# Editing a nanobody against a YheU family protein

The target is a YheU family protein from Gammaproteobacteria: MEVPAANLAPETLRAIIESYIVREGTDYGEADYSLDNKVDQVKRQLERGEVLLMWDEVLESCNLITKAQWQRYLAESKAE

The starting nanobody, numbered sequentially along its chain: EVQLVESGGGLVQPGGSLTLSCAASGSSISNYVSAWYRQAPGKKRELVAGISSLGGAIYMDSVKGRFTISRDNAKNSVYLQMNSLRAEDTAVYYCAAMKNILRRRWDYWGQGTLVTVSS

Structure prediction before any mutation:
Amino acid sequence: MEVPAANLAPETLRAIIESYIVREGTDYGEADYSLDNKVDQVKRQLERGEVLLMWDEVLESCNLITKAQWQRYLAESKAE
Amino acid sequence: EVQLVESGGGLVQPGGSLTLSCAASGSSISNYVSAWYRQAPGKKRELVAGISSLGGAIYMDSVKGRFTISRDNAKNSVYLQMNSLRAEDTAVYYCAAMKNILRRRWDYWGQGTLVTVSS
Repeated sequence: MEVPAANLAPETLRAIIESYIVREGTDYGEADYSLDNKVDQVKRQLERGEVLLMWDEVLESCNLITKAQWQRYLAESKAE
Repeated sequence: EVQLVESGGGLVQPGGSLTLSCAASGSSISNYVSAWYRQAPGKKRELVAGISSLGGAIYMDSVKGRFTISRDNAKNSVYLQMNSLRAEDTAVYYCAAMKNILRRRWDYWGQGTLVTVSS
């Protein structure tokens, strides 16, 4: 279920974003970018709808889905 | 249970425009991710555009800049505005909806509406 970022406490949202940044690893840091800058970039992407915040009822946690991941998942989904 | 019905297809000349509509009934799709797919004769069904429940949109490169996906939750509907149409846009267009992108499986599909782009 997609969750509006505004429905989360700021500290909860940041924790989710930080966990996402750590898991993606490969784009974590251009050498000169801080974690704060990356968090701000993700926040702006959420505001523009370029990244989706999804609640997983099974894991009882929120996940971020990038625009590229979202596009790929939809393009690979079958009409079954 | 949700039923999706597409409309707005037809015959149009190259460079023309059409608006496709996808009306949902049975239950609200306001919390669903929705998308338009198309299938040309002899080809696999392919993604055209997607829209999140909160209005974020994605487009395949072949339609980016020409097509716009939108939703109107008050009308329980999703739309595809198609501009600058080309012969290769000829296909049956399908609406689809899913609750959870992580499952990678569409919960509902429409029956399709035919778009023909021809001189």

All structures and outcomes here are computed predictions, plausible but unverified by experiment.

## Round 1: N100→V

Our calculations indicate that N100→V disfavors complex formation, so the starting design remains the current lead. In the binder's CDR3 loop, N100 only grazes target M54 and E57, yet with valine the binder cannot be placed reliably. A greasy, branched side chain may be a poor neighbor for the acidic E57.

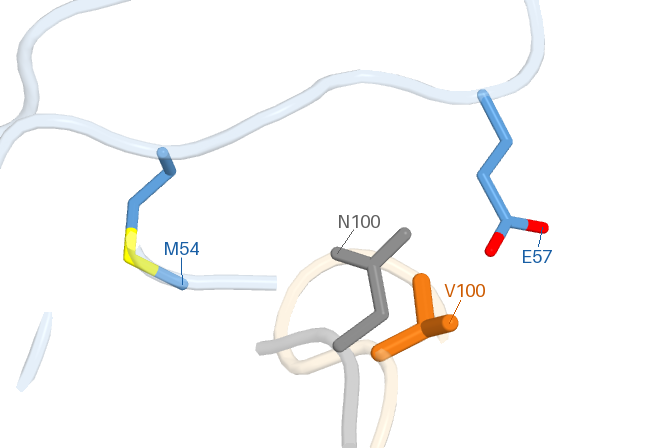
Binder edit N100→V, with the old side chain gray, the new one orange, and target M54 and E57 blue. Only one of the repeated predictions is pictured each time, with dashes for its possible hydrogen bonds; a bond that most other predictions lack is treated as absent in the text.

## Round 2: G56→A/I101→L

With G56→A/I101→L, binding is expected to stay about level with the current lead, and neither edit is kept. Alanine in CDR2, like the glycine before it, hardly reaches the target. In CDR3, leucine still touches target W70 but trades Y73 and L74 for I65, plausibly an even exchange of hydrophobic contact.

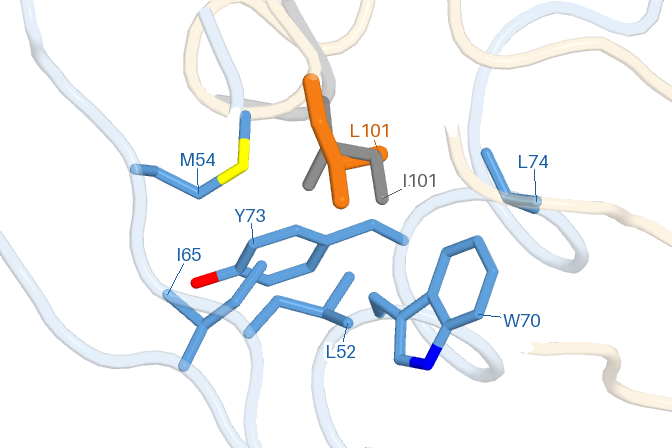
Binder edit I101→L near target I65, W70, Y73 and L74.

## Round 3: I101→Y/L102→Y/R105→Y

For the binder carrying I101→Y/L102→Y/R105→Y, predicted association is disfavored, and the current lead stands. Before these CDR3 edits, I101 rests against target W70, Y73 and L74, L102 meets target I65, and R105 brushes target S77. The variant has no dependable pose. Tyrosine may be too bulky or polar somewhere on this hydrophobic patch, but no single edit can be blamed.

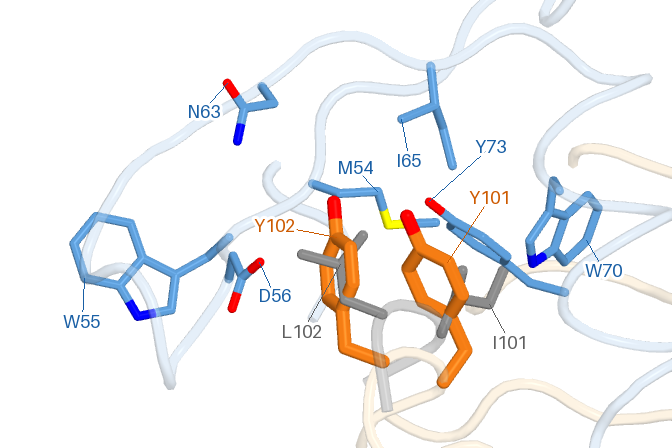
Binder edits I101→Y/L102→Y near target M54, I65, W70 and Y73.

## Round 4: A35→F/G56→H

I'd call A35→F/G56→H a predicted winner for binding, and both edits carry forward. The original small residues scarcely reach the target. Now F35 in CDR1 presses against target L74, and H56 in CDR2 meets target G49. Elsewhere, CDR3 gains contact with target V58 and S77, while binder W106 leaves target L74. Filling spare room probably helps, though we cannot divide the credit.

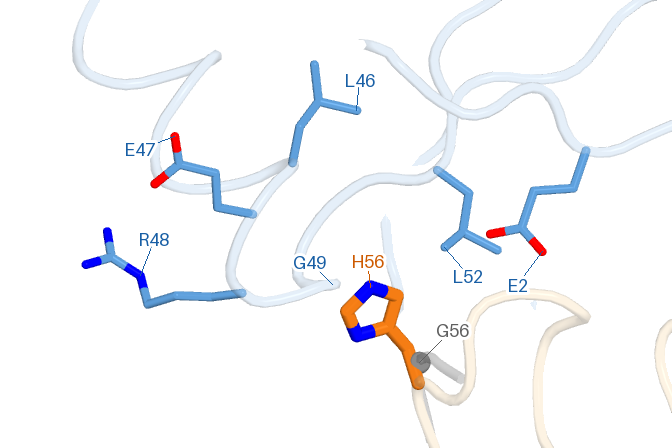
Binder edit G56→H near target E2, G49 and L52.

## Round 5: I51→L/R103→E/R104→G

The calculations indicate that I51→L/R103→E/R104→G strongly disfavors complex formation, so it is dropped. In the current lead, I51 in CDR2 only skims target W70, but R103 and R104 in CDR3 form salt bridges with target D56 and E76, respectively. The variant's placement is uncertain. Reversing one charge and deleting the other likely spoils the match to these acids.

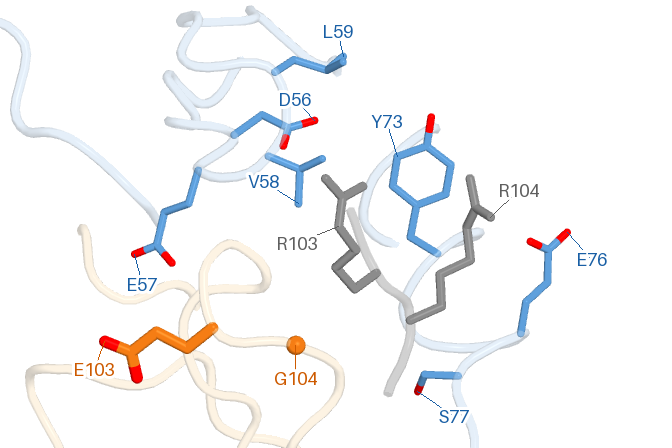
Binder edits R103→E/R104→G, overlaid on the earlier design's pose, near target D56, V58, Y73 and E76.

## Round 6: L54→H/R104→L

With L54→H/R104→L, binding is expected to fall sharply, and the current lead stays. Binder L54 in CDR2 lies against target E2 and P4, while binder R104 pairs with target E76 and leans on Y73 and S77. No trustworthy pose emerges afterward. Leucine cannot form a salt bridge, and histidine may suit the nonpolar proline less well.

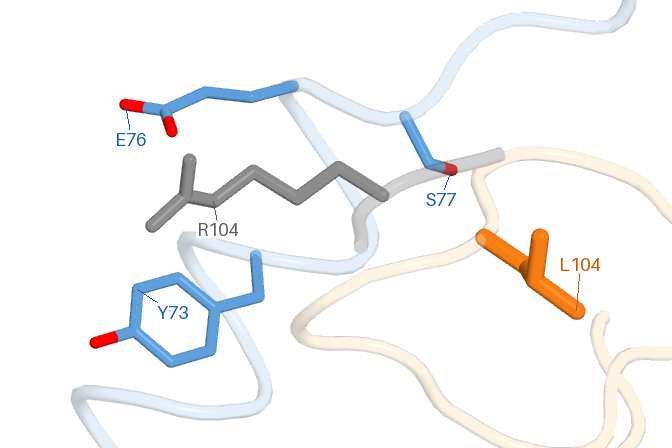
Binder edit R104→L, overlaid on the earlier design's pose, near target Y73, E76 and S77.

## Round 7: S52→D/S53→T

For the binder carrying S52→D/S53→T, modelled association is heavily disfavored, and the pair is discarded. Both CDR2 serines hydrogen-bond to target E2 in the current lead. The new contacts cannot be read with confidence, but aspartate would probably repel that glutamate, and threonine's extra methyl group might crowd it.

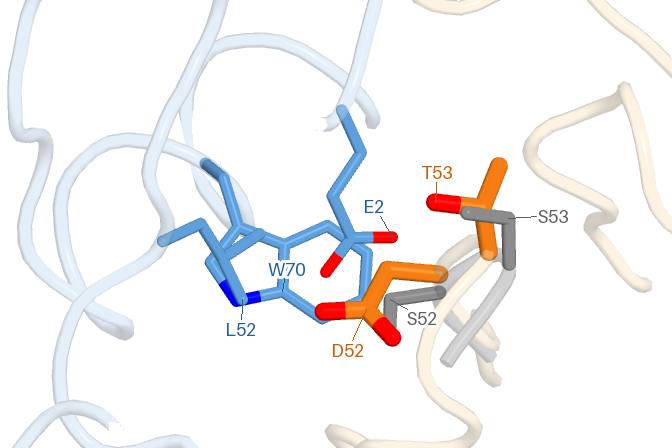
Binder edits S52→D/S53→T, overlaid on the earlier design's pose, near target E2, L52 and W70.

## Round 8: I58→V/N100→D

I'd call I58→V/N100→D a winner for predicted binding, and it becomes the current lead. The shorter valine in CDR2 keeps target K67, W70 and Q71 but releases L74. In CDR3, D100 turns a glancing contact into a hydrogen bond with the backbone of target M1, despite the like charge of target E57 nearby. Binder Y59 and W106 also gain hydrogen bonds, to target Q71 and S77. These polar gains may outweigh some lost packing.

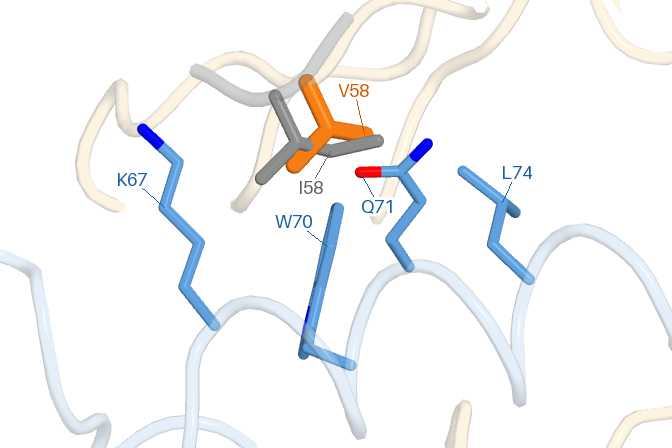
Binder edit I58→V near target K67, W70, Q71 and L74.

## Round 9: L102→W

Our calculations indicate that L102→W favors complex formation, and it is kept. Leucine at this CDR3 position touches target M54, D56 and Y73. Tryptophan retains these, reaches target N63 and I65, and hydrogen-bonds to the backbone of target W55. This lone edit earns the credit, even as binder S53 and L54 lose hydrogen bonds to target E2. The likely reason is that indole offers both a broad surface and an NH donor.

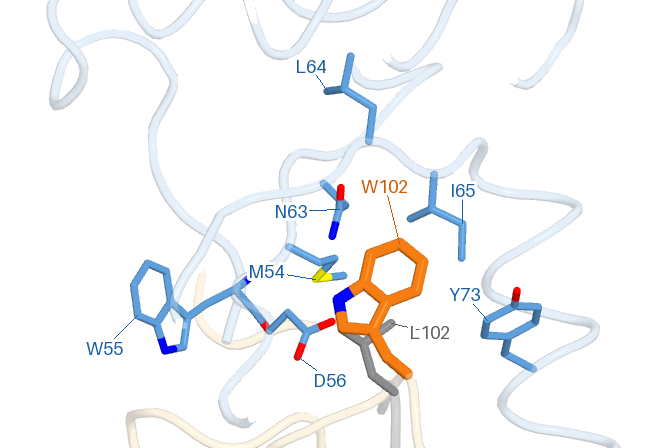
Binder edit L102→W near target M54, W55, D56, N63, I65 and Y73.

## Round 10: H56→Y/V58→E/Y59→L

Once H56→Y/V58→E/Y59→L is introduced, binding is expected to drop steeply, so the current lead holds. Beforehand, in CDR2, H56 hydrogen-bonds to target E2, V58 sits against target K67, W70 and Q71, and the Y59 backbone bonds to target Q71. The variant has no reliable placement. Losing histidine's bond or putting a charge beside target W70 could each be costly.

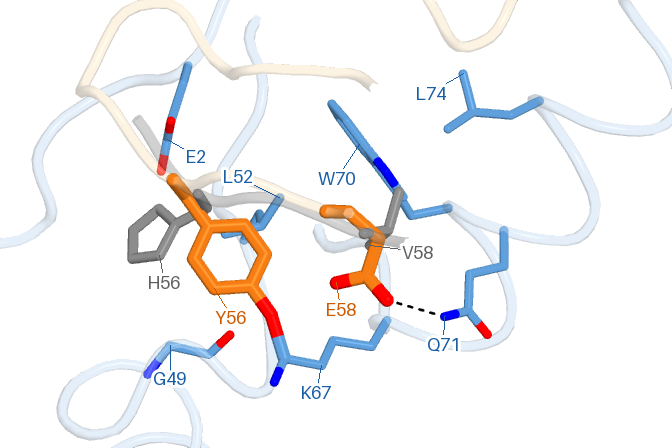
Binder edits H56→Y/V58→E near target E2, K67, W70 and Q71.

## Round 11: G50→L/S52→T

For the binder carrying G50→L/S52→T, computed association is far less favorable, and neither edit survives. In CDR2, G50 lies just within reach of target W70 and L74, while S52 hydrogen-bonds to target E2 and touches W70. The variant's contacts are unresolved. Both edits add bulk where there may be little room.

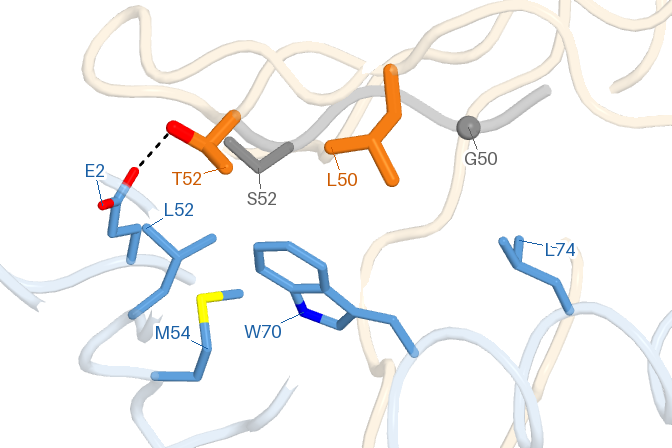
Binder edits G50→L/S52→T near target E2, W70 and L74.

## Round 12: L54→W/R105→N

I'd call L54→W/R105→N a heavy loser for predicted binding, leaving the current lead unchanged. Binder L54 in CDR2 covers target E2 and P4, and R105 in CDR3 touches target E80. The variant yields no convincing arrangement. Tryptophan may be oversized beside the target's N-terminus, and asparagine removes a positive charge near an acid.

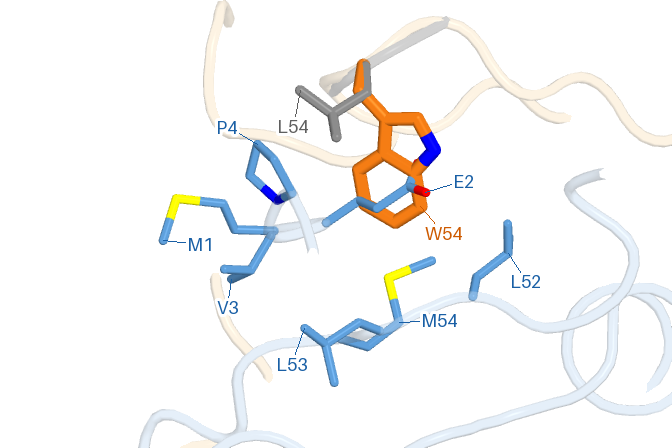
Binder edit L54→W, overlaid on the earlier design's pose, near target E2, V3 and P4.

## Round 13: N31→T/V33→T/I101→V

The calculations indicate that N31→T/V33→T/I101→V favors complex formation, and all three edits carry forward. Each position keeps its partners. In CDR1, T31 meets target M1 and T33 meets target W70 and L74, while V101 in CDR3 meets target M54, W70 and Y73. Binder F35 and M60 actually lose packing, so the contacts do not explain the gain.

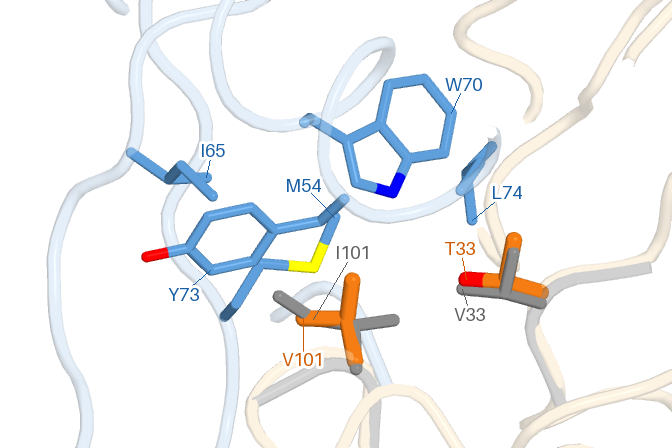
Binder edits V33→T/I101→V near target M54, W70, Y73 and L74.

## Round 14: T31→N/S52→T/H56→G

With T31→N/S52→T/H56→G, binding is expected to decrease greatly, and the variant is set aside. In the current lead, T31 touches target M1, while S52 and H56 hydrogen-bond to target E2. The new pose is uncertain, but glycine cannot supply histidine's side-chain bond. S52→T again accompanies a large loss, which suggests a tight site without proving it.

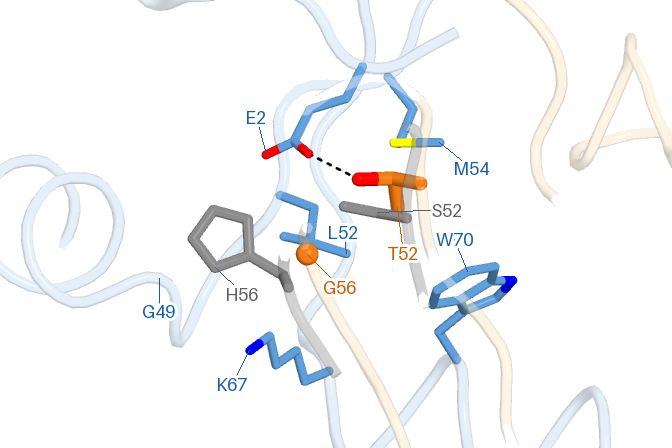
Binder edits S52→T/H56→G near target E2, L52 and W70.

## Round 15: S53→R/R104→T

For the binder carrying S53→R/R104→T, predicted association is strongly disfavored, so the current lead remains. Binder S53 bonds to the backbone of target E2, and binder R104 pairs with target E76. The variant cannot be positioned with confidence. Arginine may overfill the serine's space, while threonine lacks the reach and charge for the salt bridge.

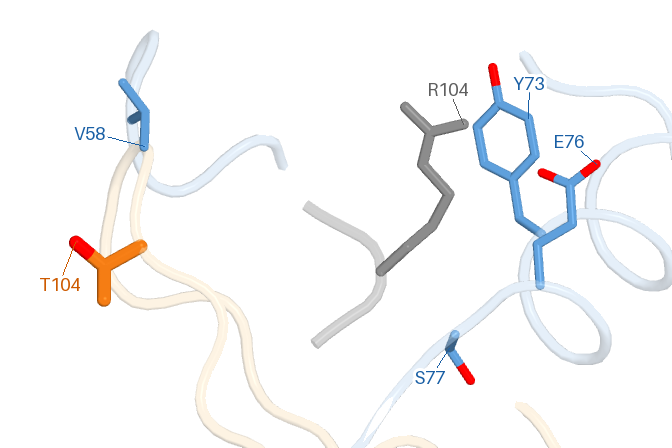
Binder edit R104→T, overlaid on the earlier design's pose, near target Y73, E76 and S77.

## Round 16: H56→F/W106→N

I'd call H56→F/W106→N a predicted loser for binding by a wide margin, and it is not kept. In CDR2, phenylalanine touches target G49 and L52 but gives up histidine's hydrogen bond to E2. In CDR3, asparagine still bonds to target S77, yet loses tryptophan's packing along S77 to A79 and the backbone bond with K78. A new salt bridge from binder K99 to target E57 apparently cannot compensate.

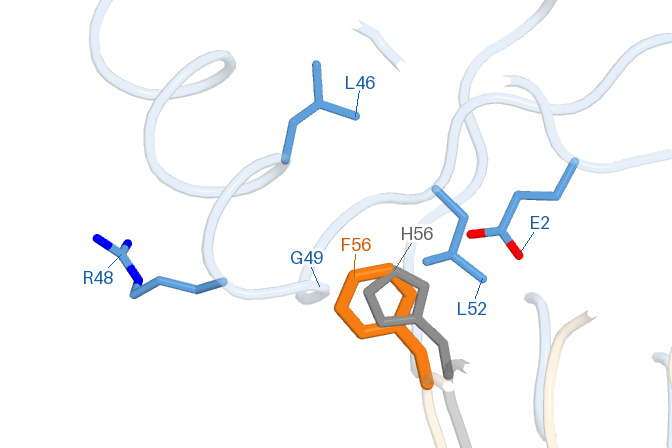
Binder edit H56→F near target E2, G49 and L52.

## Round 17: T31→M/W106→Q

Our calculations indicate that T31→M/W106→Q is roughly neutral toward complex formation, and the current lead is retained. Methionine touches target M1 as threonine does. Glutamine preserves the hydrogen bond to target S77, the backbone bond with K78, and contact with K78 and A79. Those interactions may matter more at binder position 106 than an aromatic ring does.

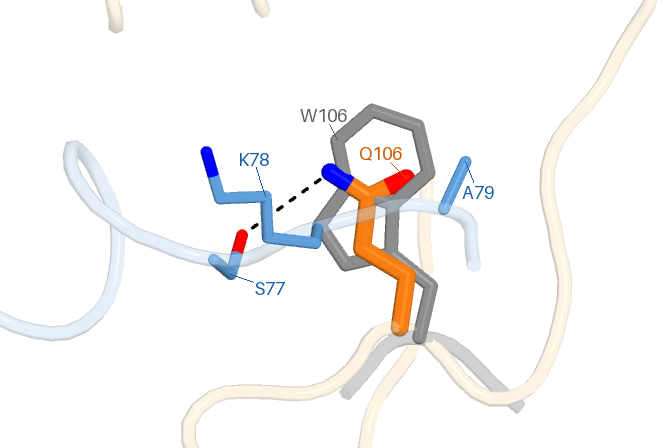
Binder edit W106→Q near target S77, K78 and A79.

## What this target wants from a binder

The best design comes from round 13 and is predicted to bind far better than the start, with moderate confidence in its modelled interface. It carries N31→T/V33→T/A35→F/G56→H/I58→V/N100→D/I101→V/L102→W.

Final sequence: EVQLVESGGGLVQPGGSLTLSCAASGSSISTYTSFWYRQAPGKKRELVAGISSLGHAVYMDSVKGRFTISRDNAKNSVYLQMNSLRAEDTAVYYCAAMKDVWRRRWDYWGQGTLVTVSS

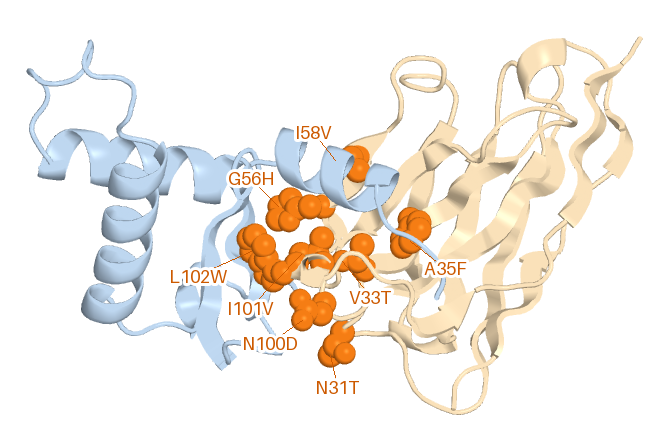
The whole final complex, with the target pale blue, the binder pale orange, and side chains that differ from the start as orange spheres.

The predictions favor covering the target's hydrophobic patch of M54, I65, W70, Y73 and L74. Compact side chains suit binder positions 33, 58 and 101, while tryptophan at 102, the only improvement tested alone, adds reach and a hydrogen bond.

Around that patch, they favor matched polar groups: binder S52, S53 and H56 at target E2, and binder R103 and R104 opposite target D56 and E76. Binder position 100 appears to prefer a polar residue, 54 a moderate hydrophobe such as leucine, and 106 a side chain long enough to follow target S77 to A79, such as tryptophan or glutamine.

They argue against valine at binder position 100, added bulk at 50 and 52 to 54, acids at 52, 58 or 103, and replacing H56 or R104. Apart from the valine, these cautions come from combined edits, so each remains an inference.